# Tuning a nanobody against a DUF3459 protein

The target is a DUF3459 domain-containing protein from Mediterraneibacter, possibly just one domain of it.

Target sequence: MKSAKRERKYRKRLDTILNFYKKLIQLRKKLPVIANGTIRFLDEESEGVIGYVRELEGTKLVVLCNLCEEENKVVWQSEWDSYELLLGNYSDGKVDGTLRPYECKVMRSI

Starting nanobody, numbered sequentially along the chain: QVQLQESGGGLVQPGGSLRLSCAASGSISGIPFVGWYRQAPGKQREPVAISLFGLLELYAEPVKGRFTISRDNAQNKVYLQMNSLKPEDTAVYYCWLFNPEGRGRSWGQGTQVTVSS

Computed backbone of the complex, before any changes:
């Protein structure tokens, strides 16, 4: 694959992450946990993953973002199995710790 | 590969302020993710602040309301303004940015911050 094609593919993937965060910011107006929840960053040493948990009054959000072209997995907590997928940049996102290339997702308790 | 150099650390009294600077060797205007970590003696490195696309800033709870991350694309710098410093903030502070090739983060060498009377 030529450098110019790889750069365009990378830019498209970054745009999906950007659009995901724009949607998350818009949800902040409706969901107090996004605006006011405490933050605990996940203790991941993966260079390619940003993960954190927000919590407000018993509601928790798990936000995971894979910044890499490669699949990544996060250390999954069993309590998150019951969460619902609230937002994601893949149409078929799942409530689990597997992150496909550039996949971002938000899972909410209850 | 962009190289990063932190500066602005030092010894400061509790309640004082410091501004850390992180100079990048190349343009950061297209870099979506930048942040700061810190590592205290005998502890694991921990996140302090992350700026995502310049649209969203996330802060660790111990520093929320006291620290502010910012960036200056024209000067290729990332900053951490640290106010109301406490002895618990004593650590080596590292800046990072997301590698645009999608392979992870580029890290600086660190700058020491010591908060003590």
């Amino acid at each position: 694959m030529k450098s110019a094609k790889r750069e365009r593919k990378y830019r498209k993937r970054l745009d999906t992450i950007l659009n995901f965060y724009k949607k998350l910011i818009q949800l902040r107006k409706k969901l107090p946990v996004i605006a006011n929840g405490t933050i605990r960053f996940l203790d991941e040493e993966s260079e390619g993953v940003i993960g954190y948990v927000r919590e407000l009054e018993g509601t928790k959000l798990v936000v995971l973002c894979n910044l890499c072209e490669e699949e990544n997995k996060v250390v999954w907590q069993s309590e998150w199995d019951s969460y619902e997928l609230l937002l994601g940049n893949y149409s078929d996102g799942k409530v689990d710790g597997t992150l496909r290339p550039y996949e971002c997702k938000v899972m909410r308790s209850i | 590969q962009v190289q990063l150099q932190e500066s602005g650390g030092g010894l400061v009294q509790p309640g004082g302020s410091l501004r850390l600077s992180c100079a990048a060797s190349g343009s950061i205007s297209g870099i979506p993710f930048v942040g700061w970590y810190r590592q205290a003696p005998g502890k694991q490195r921990e996140p302090v602040a992350i700026s995502l696309f310049g649209l969203l800033e996330l802060y660790a709870e111990p520093v929320k309301g006291r620290f502010t991350i910012s960036r200056d694309n024209a000067q290729n710098k990332v900053y951490l303004q640290m106010n109301s410093l406490k002895p618990e903030d004593t650590a080596v502070y590292y800046c990072w940015l997301f590698n645009p090739e999608g392979r992870g983060r580029s890290w600086g060498q660190g700058t020491q911050v010591t908060v003590s009377s």

All structures and binding outcomes here come from computation, and none is measured.

## 1. What does L55G+L58I+R105K do to the nanobody?

In the binder's CDR2 loop, Leu55 rests against target Lys22, and Leu58 against target Ile39, Phe41 and Tyr52. Arg105, in CDR3, hydrogen-bonds to the target's Val49 backbone.

The mutant shows a large predicted loss, so the starting design remains the running best. No reliable binding mode emerges. Glycine removes a side chain, isoleucine changes the branching and lysine offers fewer hydrogen-bonding options, and any of these could be responsible.

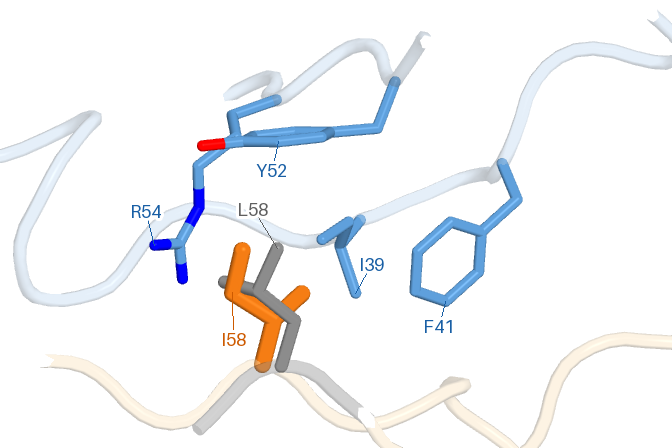
L58I beside target Ile39, Phe41, Tyr52 and Arg54, with the old side chain gray, the new one orange and the target blue. Here and below, any dashes link polar atoms that lie close in one sampled model; the description keeps to bonds found in a majority of the models.

## 2. How does R103S+R105L fare?

Both substitutions replace CDR3 arginines: Arg103 forms a salt bridge with target Glu70, and Arg105 bonds to the target backbone.

Predicted affinity is much lower, and the mutant is dropped. Its placement on the target is uncertain. Losing positive charge beside an acidic patch may contribute, though the two substitutions cannot be separated.

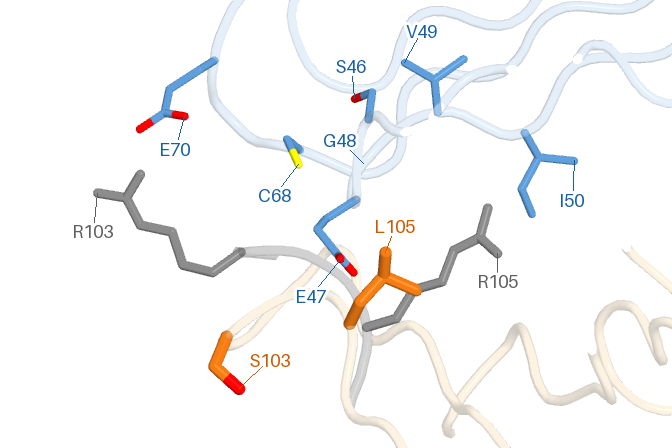
R103S+R105L, overlaid on the earlier pose, near target Glu47, Val49 and Glu70.

## 3. What follows from L52I+L58K?

In CDR2, Leu52 touches target Tyr21, while Leu58 lies on the target's hydrophobic strand residues.

A large predicted loss follows, and neither substitution is kept. Ile52 still meets Tyr21, but Lys58 gives up target Phe41 and Tyr52 and brings its positive charge near target Arg54. Poorer packing and repulsion make the lysine the likelier cause.

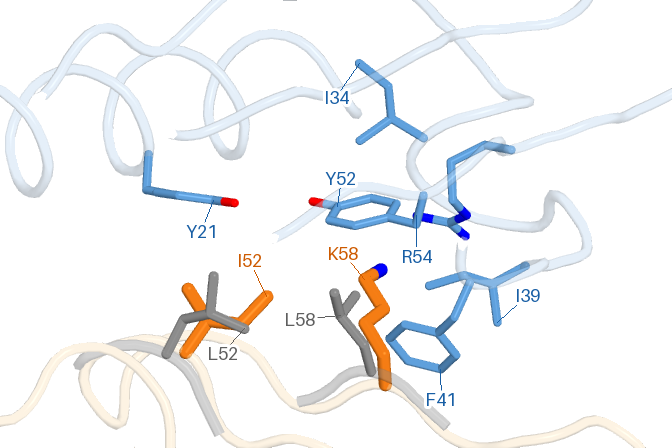
L52I+L58K with target Tyr21, Ile39, Phe41, Tyr52 and Arg54.

## 4. What is the effect of F98I+G102Q?

Phe98 in CDR3 presses against target Tyr10 and Leu67. Gly102, in the same loop, only grazes the target.

Predicted affinity is essentially unchanged, and the running best stands. Ile98 keeps Leu67 and trades Tyr10 for target Ile50, while Gln102 finds no lasting partner. The phenylalanine ring appears replaceable.

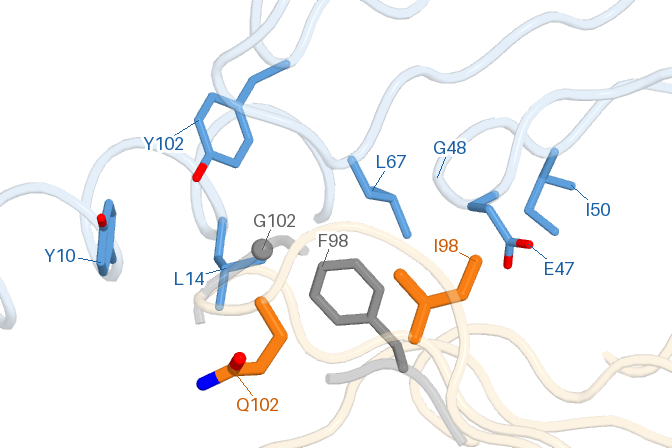
F98I+G102Q near target Tyr10, Ile50 and Leu67.

## 5. Where does L58F+R103K+R105A lead?

This mutant alters CDR2's Leu58, which lies against target Phe41, along with the CDR3 arginines that reach target Glu70 and Val49.

It leads to a large predicted loss and is set aside. With no dependable pose, the cause is unclear, but retaining a positive charge at binder position 103 is not enough in this combination.

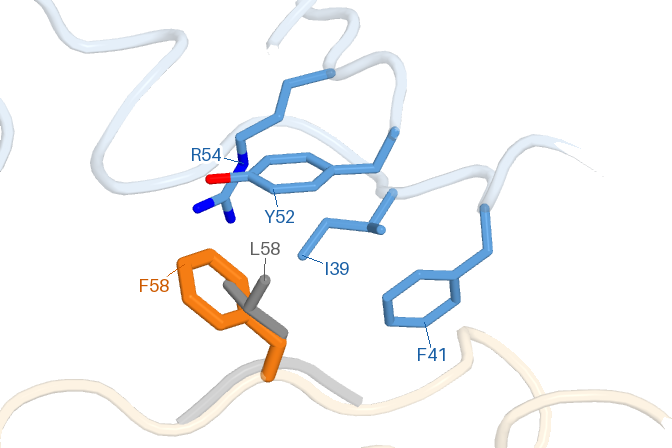
L58F, overlaid on the earlier pose, with target Ile39, Phe41, Tyr52 and Arg54.

## 6. What happens with F98L+G104E?

Within CDR3, Phe98 contacts target Tyr10 and Leu67, and Gly104 brushes target Glu47 and Cys68.

There is no clear predicted change, so the mutant is not adopted. Leu98 holds on to Leu67, and Glu104 makes no stable contact. Binder Arg105 loses its bond to target Val49, which suggests that this particular bond is dispensable.

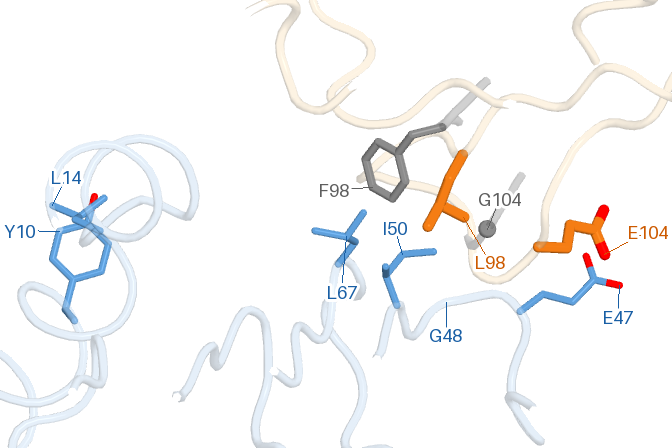
F98L+G104E near target Tyr10, Glu47 and Leu67.

## 7. What comes of F53Y+L58F?

CDR2's Phe53 nestles against Ile17, Leu18 and Tyr21 on a target helix. Leu58 covers target Ile39, Phe41 and Tyr52.

Predicted affinity is lower, and the starting design stays. Phe58 keeps the leucine's partners. Tyr53 hydrogen-bonds to the backbone of target Leu14 but loses Ile17 and Tyr21. A hydroxyl may suit this greasy surface poorly, or the added bulk at position 58 may be the cost.

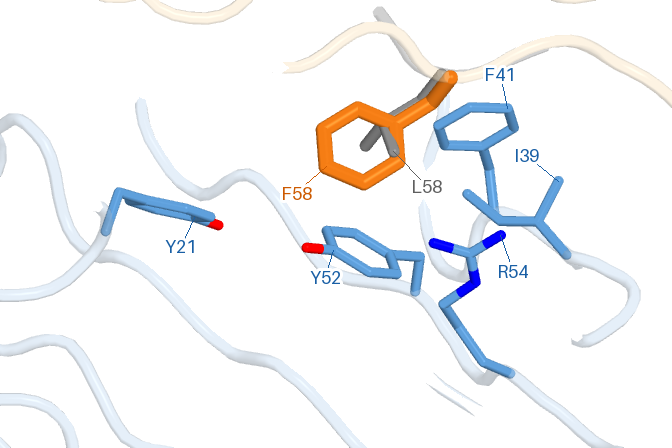
L58F with target Tyr21, Ile39, Phe41 and Tyr52.

## 8. How does Y59D+G102N compare?

Tyr59 in CDR2 lies at the fringe of target Ile39 and Phe41, and Gly102 in CDR3 skims the region around target Leu67.

The prediction is about level, leaving the running best in place. Asp59 stays marginal and Asn102 has no persistent contact, although some hydrogen bonds shift elsewhere. Both positions probably tolerate polar residues because they sit outside the packed interface.

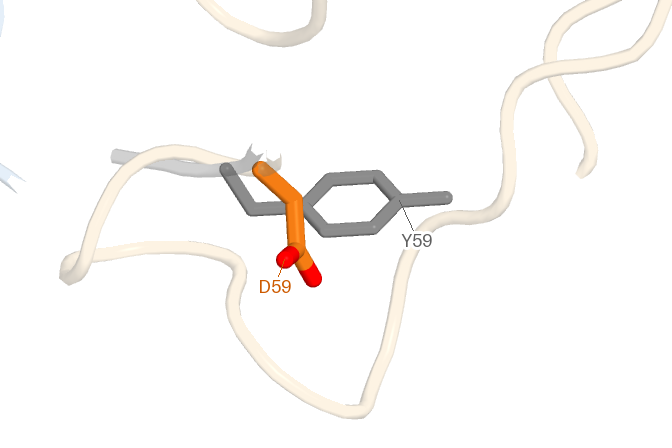
Y59D, with no target residue near enough to be drawn.

## 9. What does L56Y+P100I+G104R bring?

CDR2's Leu56 leans on target Tyr21. In CDR3, Pro100 touches target Tyr10 and bonds to it through the backbone, while Gly104 is barely involved.

Predicted affinity holds steady, and nothing is carried forward. Tyr56 moves to target Ile25, Ile100 contacts target Tyr10 and Leu14 without the hydrogen bond, and Arg104 lies against target Glu47. The new contacts may simply offset the lost ones.

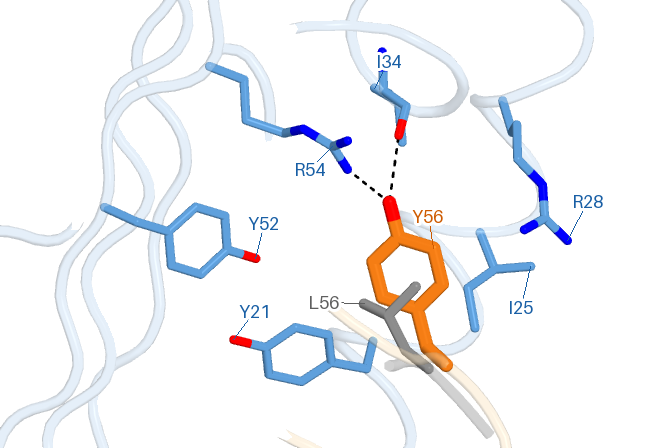
L56Y with target Tyr21, Ile25 and Arg28.

## 10. How does the nanobody respond to L55I+L56P?

These neighboring CDR2 leucines meet a target helix, Leu55 at Lys22 and Leu56 at Tyr21.

The result is a predicted loss, so both leucines stay. Ile55 shifts to target Tyr21 and Ile25, Pro56 touches Ile25, and binder Phe53 loses target Ile17. Proline and a beta-branched residue both restrict the backbone, and may distort the loop.

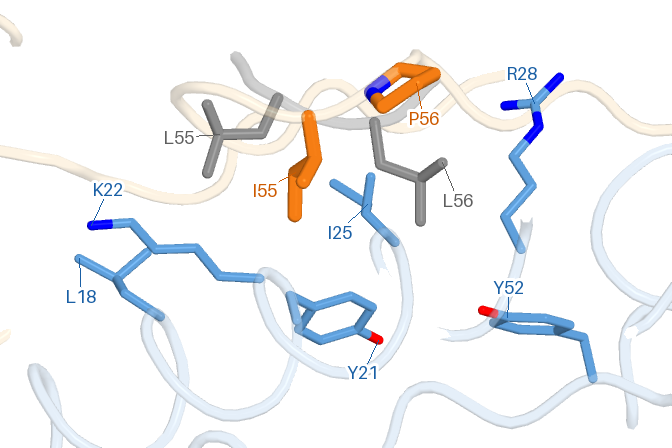
L55I+L56P beside target Tyr21, Lys22 and Ile25.

## 11. What is the outcome of F33N+F98P?

Phe33 in CDR1 sits among target Ile17, Tyr21, Ile50 and Leu67. CDR3's Phe98 shares Leu67 and also meets target Tyr10.

Predicted affinity stays about the same, and the mutant is not retained. Asn33 hydrogen-bonds to Tyr21, both new residues touch Leu67, and binder Trp96 picks up Ile50. These contacts may compensate for the missing rings.

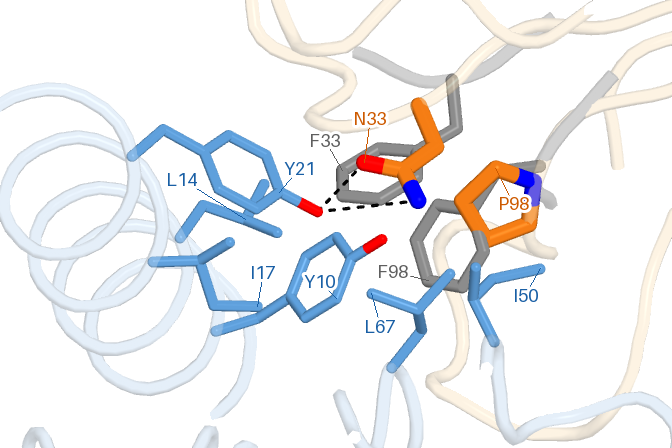
F33N+F98P with target Tyr10, Ile17, Tyr21, Ile50 and Leu67.

## 12. What results from F98N+E101K?

Here CDR3's Phe98, which contacts target Tyr10 and Leu67, becomes polar. Glu101, only just touching Tyr10, reverses its charge.

Neither a predicted gain nor a loss results, so the starting design continues. Asn98 still reaches Leu67, and Lys101 remains peripheral. Keeping Leu67 may be enough for position 98 to break even.

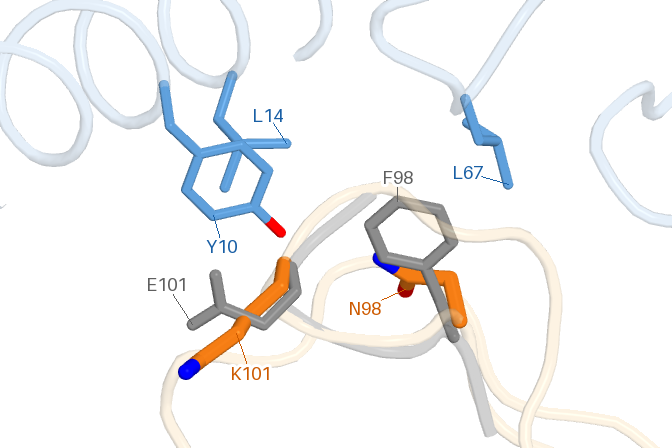
F98N+E101K near target Tyr10, Leu14 and Leu67.

## 13. How does F53I+R105I turn out?

Isoleucine replaces both CDR2's Phe53, which lies on target Ile17, Leu18 and Tyr21, and CDR3's Arg105, which bonds to target Val49.

Predicted affinity is far lower, and the mutant is discarded without a trustworthy pose. Every mutant lacking Arg105 so far shares this result. The arginine may matter beyond its Val49 bond, though it is never changed alone.

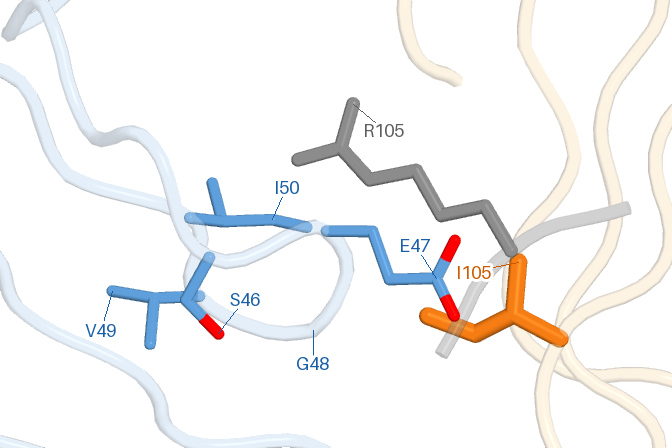
R105I beside target Glu47, Gly48 and Val49.

## 14. What does G30V+F53L do?

Gly30 in CDR1 has no regular target partner, whereas CDR2's Phe53 spans target Ile17, Leu18 and Tyr21.

The predicted affinity is comparable, and the running best is unchanged. Val30 grazes target Leu14, and Leu53 keeps only Leu18. New packing elsewhere, including binder Leu55 on target Ile25, may make up for the smaller side chain.

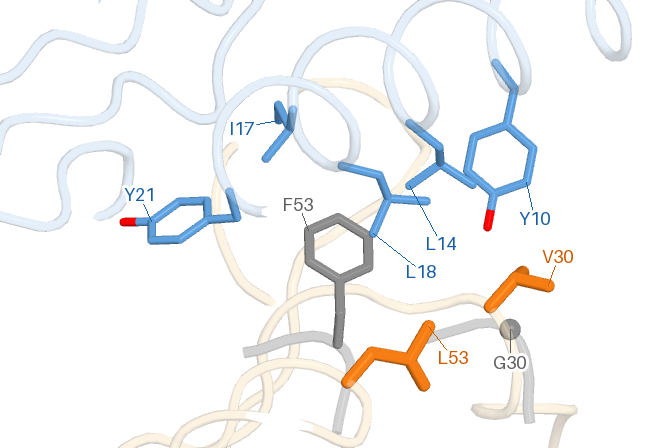
G30V+F53L with target Leu14, Ile17, Leu18 and Tyr21.

## 15. What happens with F53L+R103N+G104Y?

The change to Phe53, on the target helix, now accompanies two in CDR3: Arg103 pairs with target Glu70, and Gly104 lightly touches target Glu47 and Cys68.

A large predicted loss rules the mutant out, and no convincing pose is found. Since F53L is tolerated in mutant 14, and position 104 accepts glutamate and arginine, losing Arg103 is the leading suspect. The tyrosine could also contribute.

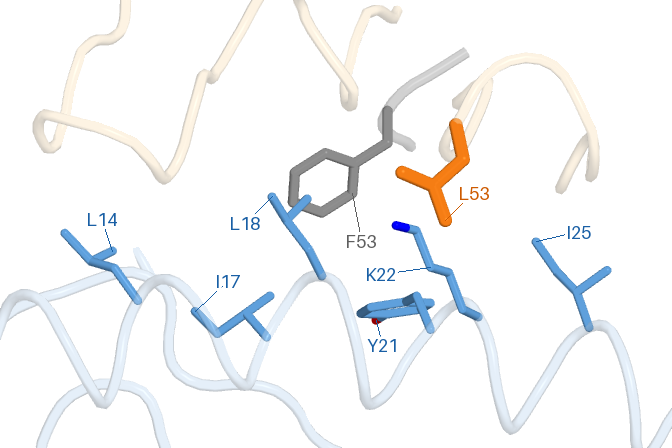
F53L with target Ile17, Leu18 and Tyr21.

## 16. What is the effect of F98W+P100F?

In CDR3, Phe98 lies against target Tyr10 and Leu67, while Pro100 both touches and hydrogen-bonds to Tyr10.

This is a predicted gain, and the mutant becomes the running best. Trp98 spreads over target Glu47, Gly48, Leu67 and Cys68, and Phe100 meets target Glu7. The larger rings plausibly cover surface that smaller side chains leave open, though neither can be credited alone.

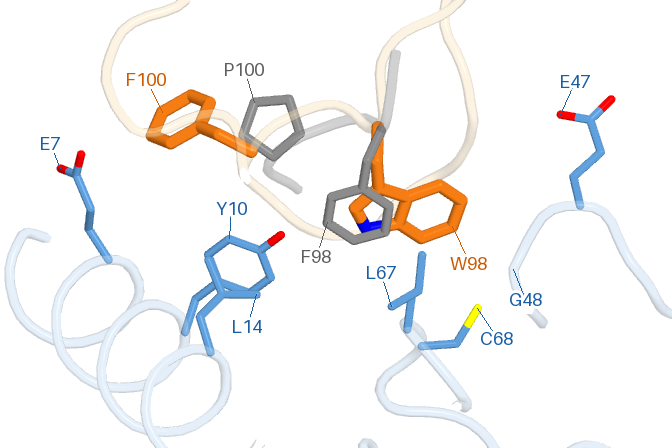
F98W+P100F with target Glu7, Tyr10, Glu47, Gly48, Leu67 and Cys68.

## 17. How does P32I+E101R fare?

In the running best, CDR1's Pro32 rests on target Leu14, and CDR3's Glu101 forms a salt bridge with target Lys2.

Predicted affinity is lower, so mutant 16 stays. Ile32 keeps Leu14, and Arg101 pairs with target Glu7 and lies on Tyr10. However, binder Phe53 loses target Ile17, Leu18 and Tyr21. The proline may help hold the neighboring loops in position.

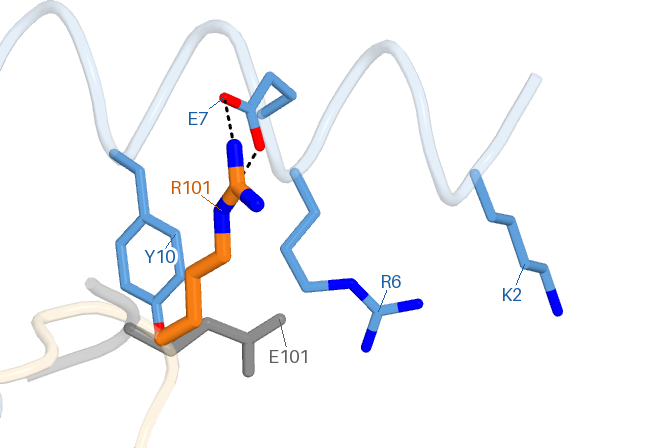
E101R with target Lys2, Arg6, Glu7 and Tyr10.

## 18. What comes of G30D+L52I+E101R?

CDR1's Gly30 has no stable contact, CDR2's Leu52 touches target Tyr21, and CDR3's Glu101 pairs with target Lys2.

Predicted affinity is higher, and all three substitutions are kept. Asp30 forms a salt bridge with target Arg11, and Ile52 retains Tyr21. Arg101 again meets target Glu7 and Tyr10, although it also nears Arg11. Binder Phe100 gains target Tyr10 and Ile17, and Trp98 bonds to the target's Leu67 backbone.

Matching the helix's charges probably helps, with Asp30 perhaps easing repulsion between the arginines. The presence of E101R here also points toward P32I as the liability in mutant 17.

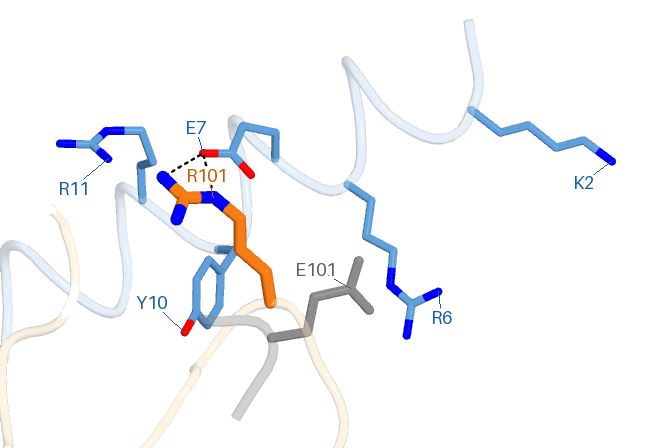
E101R with target Lys2, Glu7, Tyr10 and Arg11.

## What does this target want from a binder?

The best design overall is mutant 18, which carries G30D+L52I+F98W+P100F+E101R. It has a confidently modelled interface and much higher predicted affinity than the starting nanobody.

Final sequence: QVQLQESGGGLVQPGGSLRLSCAASGSISDIPFVGWYRQAPGKQREPVAISIFGLLELYAEPVKGRFTISRDNAQNKVYLQMNSLKPEDTAVYYCWLWNFRGRGRSWGQGTQVTVSS

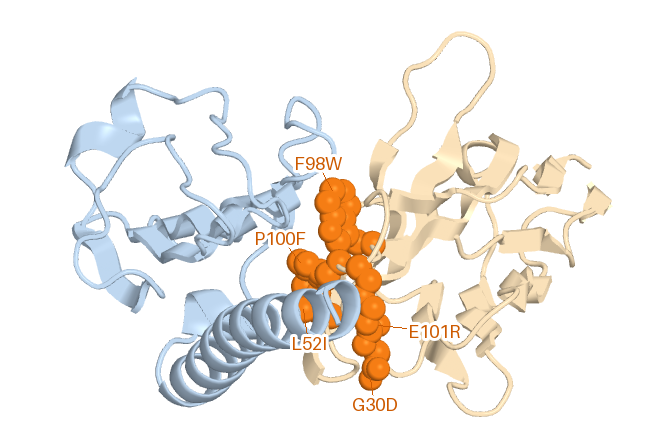
The final complex, with the target pale blue, the binder pale orange and the substituted side chains as orange spheres.

The predictions favor broad hydrophobic coverage. Against the target's helical face, from Leu14 to Lys22, the binder uses Pro32, Phe33, Ile52, Phe53, Leu55 and Leu56, though positions 33, 53 and 56 accept some alternatives. On the target's strands, around Ile39, Phe41 and Tyr52, leucine is the preferred residue at binder position 58, supported by Pro47, Ile50 and Ala60.

In CDR3, the predictions favor large aromatics together: Trp98 by target Gly48 and Leu67, and Phe100 by target Tyr10 and Ile17. At the edge they favor complementary charges, with binder Asp30 facing target Arg11 and binder Arg101 facing target Glu7.

Judging from combined substitutions, the changes to avoid are a positive charge at binder position 58, proline at 56, loss of Pro32 and the F53Y+L58F pair. Binder Arg103 and Arg105 are also best left alone: every mutant replacing either shows a large predicted loss, even though their starting contacts do not fully explain why.